Q: The target is a creatinine amidohydrolase family protein of the mycofactocin system, from Halobacteria.

Target sequence: MRLADATWTDVRDADADLAVLPVGSTEGHGPHAPLGTDSLTAETVAEAGADAYEEATGQSVLVAPTVPVGISEEHRAFDGTLWVTPDTFRAYVRETAESLAAGDGPAAIVLVNGHGGNVDALREVAARLTRDGVARVAPFTWFEAVGEHASDMGHAGPLETAFLRHERSDLVREDRIEDARENGSERWGDWVSG

Starting binder: MKKKTEKEKKIERIKKKIMFKLGFFMKLLKLSGKLNEEEIYELVKKEAEKIIDEENKEDKDIILDDDDKEEIFEFLKELLKELMKN

Predicted starting complex, target first:
């Protein structure tokens, strides 16, 4: 159940035990992929998993609106990049998760992440919320969760491109993929994960 | 990169779809606390079979035999084992 599409009475009547908070960013992803890649991937993964869970179990999963701006200041040289400080990001995610869990809200929340720069902040927020008894909160970074198999299917960057080509081929500039591979090491090498 | 047969490419596409669509589903099933690993595998395998069926409808020229499907299911088992460690 997407919260943005639901009424408050739909949420009340669903009485969901689980919620998902998709978290991305808006940052340069080479000339071939949109600035919103991390947010699009996080949102798509979260919605697909929630839909499959509801189909298999009959239990609703609340899907919060995607957090569209993360920890991306290091990439500010790429036009269109948006970022917040780590403190602002942690506070926003923490307060949103607290709101999700409030009252008779879901007892478990997954922070579905599509951006490498968010990883450490999300681990910290999830651990603190869980320790403080707000809810059971776990991060899930989709490209790290499959990391051992990523070498068989490609690395994180190739996985993001493959994801977009499968789910949102309309947003991928196919004619620029080779340029991104050949020239990306100088620009992509400045990227910091975590 | 080595050349891959058209069948090997199809199997790789299916494995990617499984990672993209089912990885998080596995996580949710685990976090529910209601299912053991075998029960989770059976639900996830059912969804993987749908992915295989959809891919077969889109690419009718390449037919996957039982050995090909077993390779996909072994990949699914390995993915589940990794996700259950966390």

A: All structures and binding effects here are computed estimates, untested by experiment.

Q: Binder Lys27, in helix 1, rests against target Phe140. Is binding predicted to survive p.Lys27Tyr intact?

A: Yes, and it improves greatly. Tyr27 keeps target Phe140 and adds Val110, probably because a ring covers these hydrophobic strand residues better than a charged chain. This becomes the incumbent.

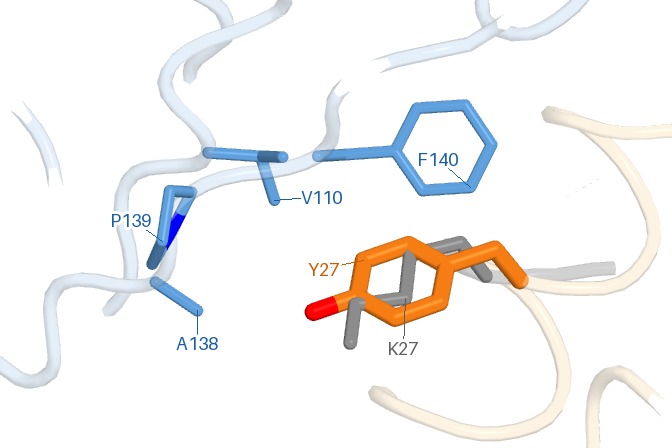
p.Lys27Tyr beside target Val110 and Phe140, with the old side chain gray, the new orange and target residues blue. The close-ups each come from a single predicted structure, whose polar contacts are dashed; only those that persist from model to model count as bonds in the text.

Q: Binder Leu29 leans on target Tyr53. What's the predicted effect of p.Leu29Ile?

A: Negative. Ile29 still meets Tyr53, but helix 3 loses contacts with target His149. Branching near the backbone may subtly shift the fit.

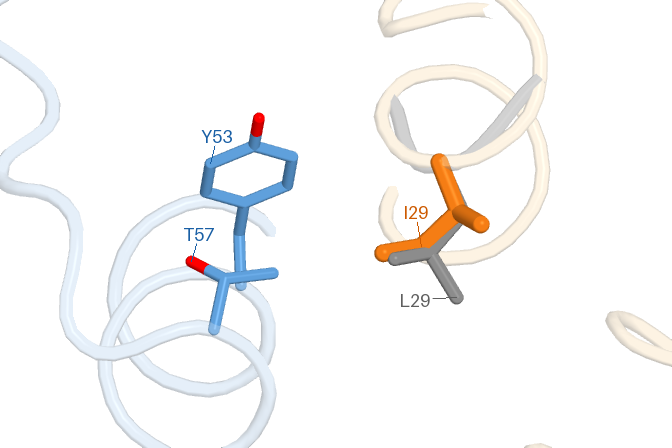
p.Leu29Ile with target Tyr53 and Thr57.

Q: Binder Phe25 covers target Ala52, Tyr53 and Ala56, while Leu79, in helix 3, meets target Val146 and His149. Any predicted benefit from p.Phe25Ile + p.Leu79Ala?

A: None, it's a major liability. Ile25 retains only Ala52, and Ala79 has no lasting target contact. Both shrink hydrophobic side chains, so either could be responsible.

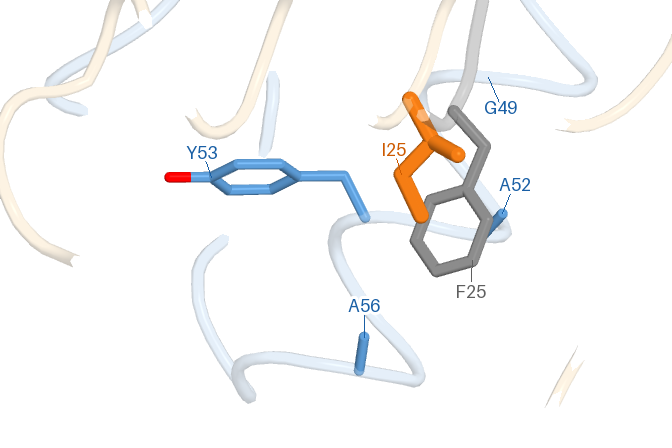
p.Phe25Ile with target Ala52, Tyr53 and Ala56.

Q: Binder Lys17, Leu29 and Glu82 touch target His166, Tyr53 and His149 respectively, and binder Glu47 lies near target Glu55. Does modeled binding survive p.Lys17Ser + p.Leu29Tyr + p.Glu47Val + p.Glu82Thr?

A: No, it weakens sharply. Ser17 hydrogen-bonds to target His166, Thr82 does so to Glu148 and His149, and Val47 makes no stable contact. Tyr29 trades target Tyr53 for Thr57, a plausible cost, though the mutations can't be separated.

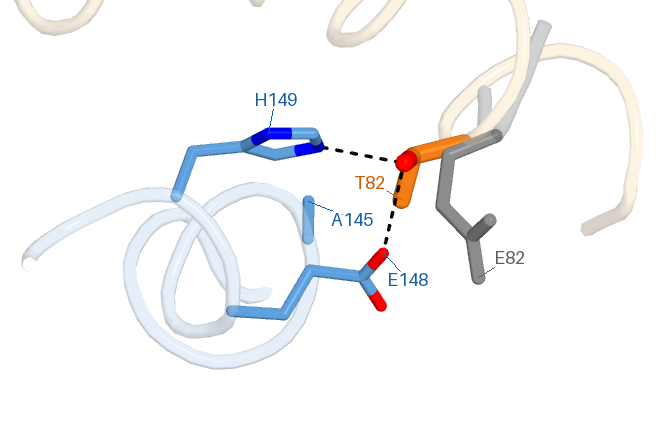
p.Glu82Thr with target Glu148 and His149.

Q: Binder Phe24 fills a pocket formed by target Val20, Val45, Ala46, Gly49, Val110, Val112 and Phe140. Binder Phe75 grazes target His149. What's the expected effect of p.Phe24Tyr + p.Phe75Tyr?

A: Strongly negative. The binder can no longer be placed reliably. Burying a hydroxyl in that greasy pocket is a likely cause, though Tyr75 may contribute.

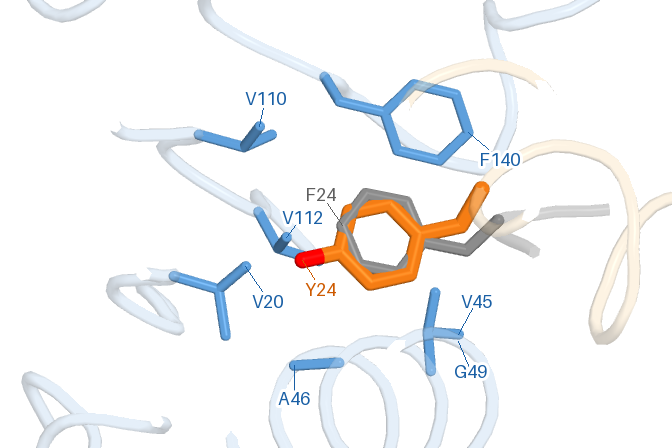
p.Phe24Tyr with target Val20, Val45, Val112 and Phe140.

Q: Beside that pocket, binder Gly23 skims target Phe140 and Val146. Any predicted benefit from p.Gly23Val + p.Phe24His?

A: None, it's a liability. Val23 settles against Phe140, and His24 hydrogen-bonds to the backbone of target Val45 but loses Val110. That bond may not repay burying a polar ring, or Val23 may crowd the site.

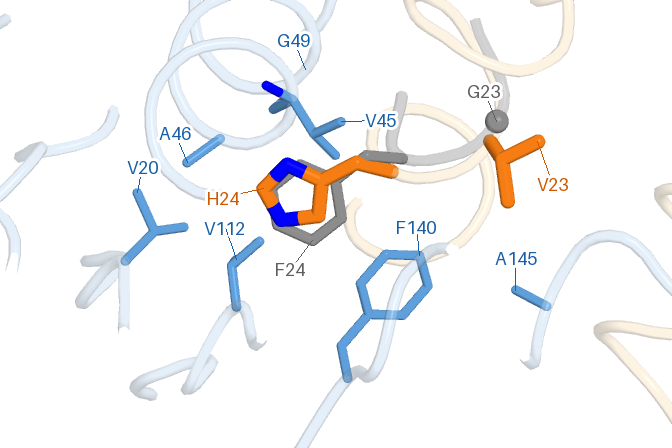
p.Phe24His and p.Gly23Val with target Val45, Val112 and Phe140.

Q: With binder Leu29 against target Tyr53, does predicted binding survive p.Leu29Lys?

A: No, it falls steeply. Lys29 still reaches Tyr53, but binder Lys21 loses its salt bridge to target Glu167, and binder Leu43 leaves target Ala56. Since isoleucine also fares poorly, leucine's shape probably matters along with its hydrophobicity.

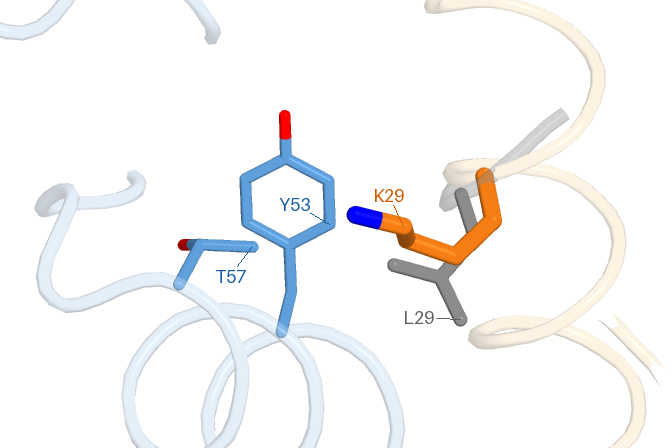
p.Leu29Lys with target Tyr53 and Thr57.

Q: Binder Phe20 contacts target Trp142, Ala162, Phe163 and His166, and Phe24 occupies the pocket. Binder Leu28 meets target Leu18, Gly49 and Tyr53, and Glu78 meets target His149. What's the computed effect of p.Phe20Tyr + p.Phe24Gln + p.Leu28Met + p.Glu78Val?

A: Strongly negative. Met28 reaches more of the target, but Tyr20 loses Ala162 and His166, Gln24 keeps only part of the pocket, and Val78 hardly meets His149. Polar groups at hydrophobic sites are the likeliest culprits.

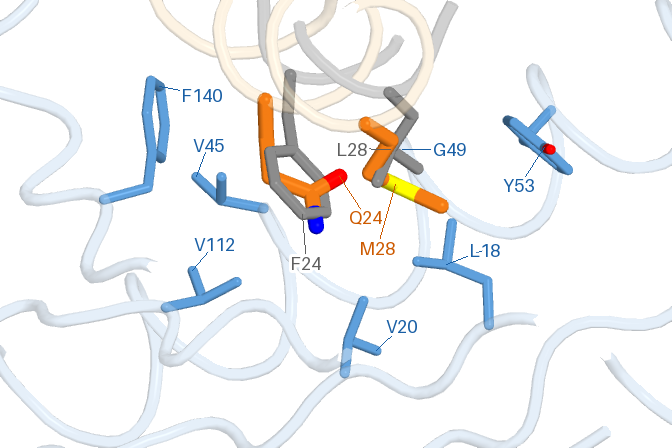
p.Phe24Gln and p.Leu28Met with target Val45, Tyr53 and Phe140.

Q: Binder Glu78 lies against target His149. Any predicted benefit from p.Glu78Asp?

A: No benefit, no harm. The shorter Asp78 only brushes His149, suggesting that this contact contributes little. The incumbent stays.

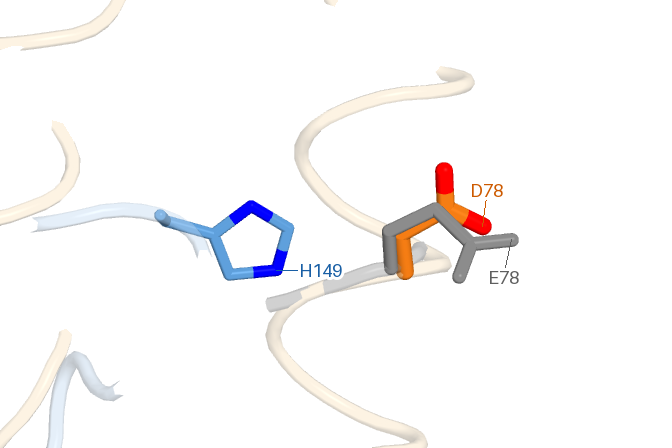
p.Glu78Asp with target His149.

Q: Binder Lys17 touches target His166, Phe24 sits in the pocket, and Ser32 and Phe75 graze target Tyr53 and His149 respectively. Does modeled binding survive p.Lys17Tyr + p.Phe24Glu + p.Ser32Trp + p.Phe75Gln?

A: No, it deteriorates badly, and no dependable arrangement emerges. Glu24 would bury a charge among the target's valines, making it the leading suspect without clearing the others.

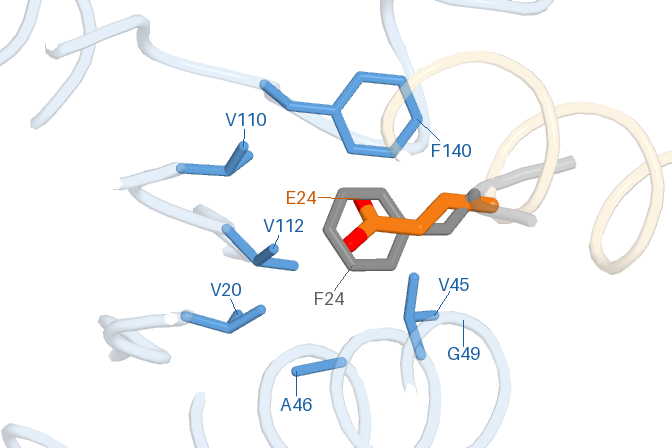
p.Phe24Glu with target Val20, Val45, Val110 and Val112.

Q: Binder Lys17 rests on target His166. What's the predicted effect of p.Lys17Thr?

A: Neutral. Thr17 keeps the contact and adds a hydrogen bond to His166, which may merely replace one with water. Lys17 stays.

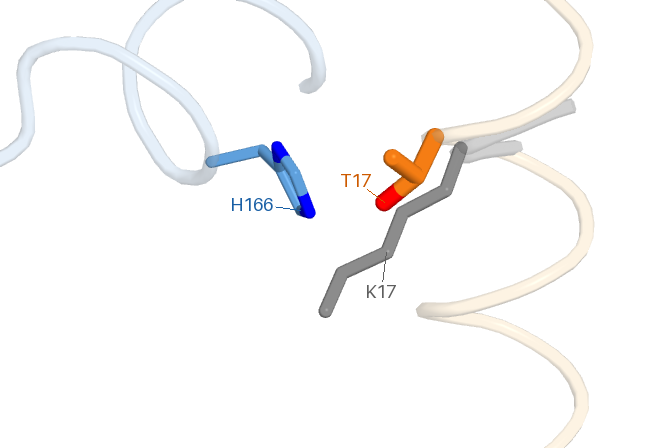
p.Lys17Thr with target His166.

Q: Binder Lys21 pairs with target Glu167, and Gly23 skims target Phe140 and Val146. Binder Leu28 meets target Leu18, Gly49 and Tyr53, and Leu83 meets target Ala145 and Val146. Any expected benefit from p.Lys21Val + p.Gly23Met + p.Leu28Trp + p.Leu83Trp?

A: None, it's a severe liability, leaving the binder's position uncertain. The larger side chains may overcrowd the interface, and valine cannot form the salt bridge.

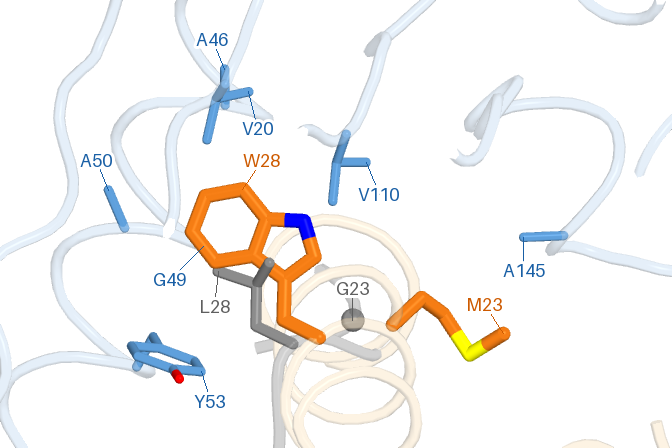
p.Leu28Trp and p.Gly23Met with target Val20, Gly49, Tyr53 and Ala145.

Q: Binder Lys16 just reaches target Ala162, and Glu47, in helix 2, sits near the like-charged target Glu55. Does predicted binding survive p.Lys16Glu + p.Glu47Gln?

A: Yes, and it improves. Glu16 hydrogen-bonds to target His155 and His166, while Gln47 replaces a likely repulsion with a hydrogen bond to Glu55. Either could explain the gain, and both enter the incumbent.

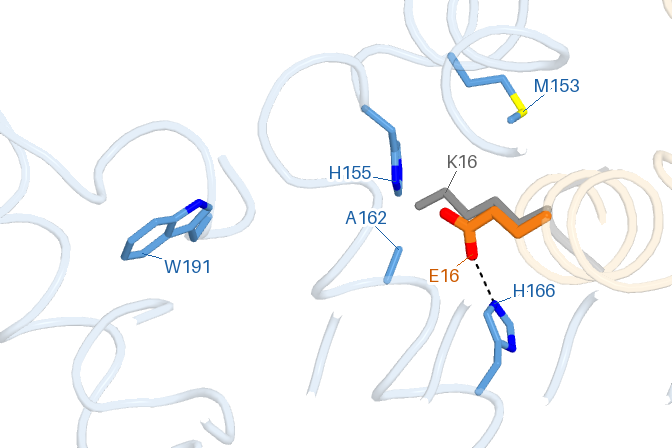
p.Lys16Glu with target His155 and His166.

Q: Binder Lys21 contacts target Ala48 and Glu167, and Phe24 holds the pocket. Binder Leu31 brushes target Leu18, Val110 and Arg136, and Ser32 grazes target Tyr53. What's the modeled effect of p.Lys21Arg + p.Phe24Val + p.Leu31Phe + p.Ser32Met?

A: Positive, and all are carried forward. Arg21 loses the salt bridge, while Val24 stays in the pocket without reaching target Val20 or Val110, which binder Leu28 now contacts. Phe31 spreads over target Leu18, Ala108 to Val110 and Arg136 to Ala138, with a backbone hydrogen bond to Arg136. Met32 meets target Leu18, Tyr53 and Ala108. Broader hydrophobic coverage probably helps, though no mutation earns individual credit.

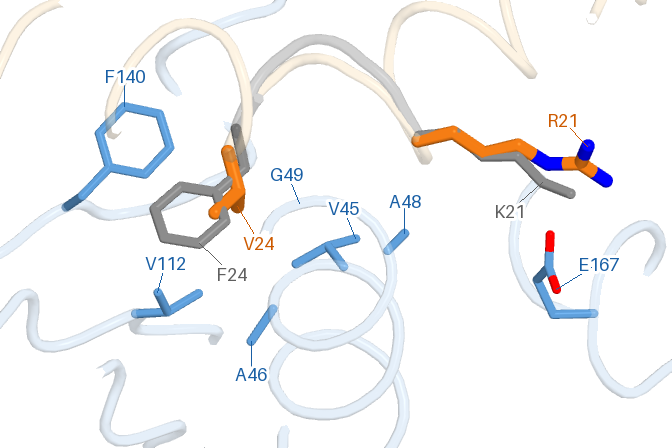
p.Phe24Val and p.Lys21Arg with target Val45, Phe140 and Glu167.

Q: Binder Phe20 contacts target Trp142, Leu159, Ala162, Phe163 and His166, and Val24 sits in the pocket. Binder Tyr27 covers target Val110 and Phe140, and Leu28 meets target Leu18, Val20, Tyr53 and Val110. Any predicted benefit from p.Phe20Leu + p.Val24Ile + p.Tyr27Ile + p.Leu28Ile?

A: None, it's a liability. Leu20 keeps only target Trp142 and Phe163, and Ile24 loses Ala46 and Val112. Ile27 and Ile28 both miss target Val110. Everything remains hydrophobic, so shape and reach are probably at fault.

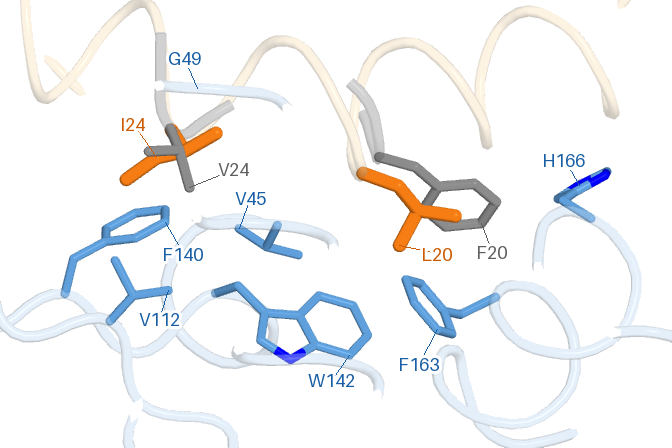
p.Phe20Leu and p.Val24Ile with target Val45, Phe140, Trp142 and Phe163.

Q: Which design comes out best?

A: The incumbent, carrying p.Lys16Glu + p.Lys21Arg + p.Phe24Val + p.Tyr27's substitution for lysine + p.Leu31Phe + p.Ser32Met + p.Glu47Gln, is predicted to bind far better than the starting binder, with a confidently modeled interface.

Final binder: MKKKTEKEKKIERIKEKIMFRLGVFMYLLKFMGKLNEEEIYELVKKQAEKIIDEENKEDKDIILDDDDKEEIFEFLKELLKELMKN

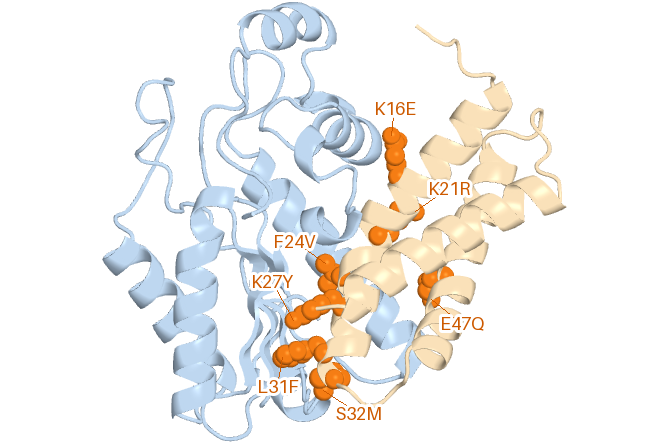
The final complex, with the target pale blue, the binder pale orange and changed side chains as orange spheres.

Q: What does this target want from a binder?

A: The predictions favor a hydrophobic face on binder helix 1. That means Phe20 against target Trp142 and Phe163, a nonpolar residue at 24 in the valine-lined pocket, Phe25 and Leu29 beside target Tyr53, and Tyr27 over target Val110 and Phe140. Binder Leu28, Phe31 and Met32 extend this face around target Leu18, while Leu79 supports it at target Val146.

At the edges, they favor hydrogen-bonding partners: binder Glu16 for target His166, and uncharged Gln47 for target Glu55. Binder positions 17 and 78 tolerate some change.

They disfavor polar or charged groups at binder position 24, replacing Leu29, trimming the aromatic side chains at 20, 25 and 27, and adding bulk at 23 and 28 together. Only the lessons at 17, 29 and 78 and the gain from Tyr27 come from single mutations, so the rest are less certain.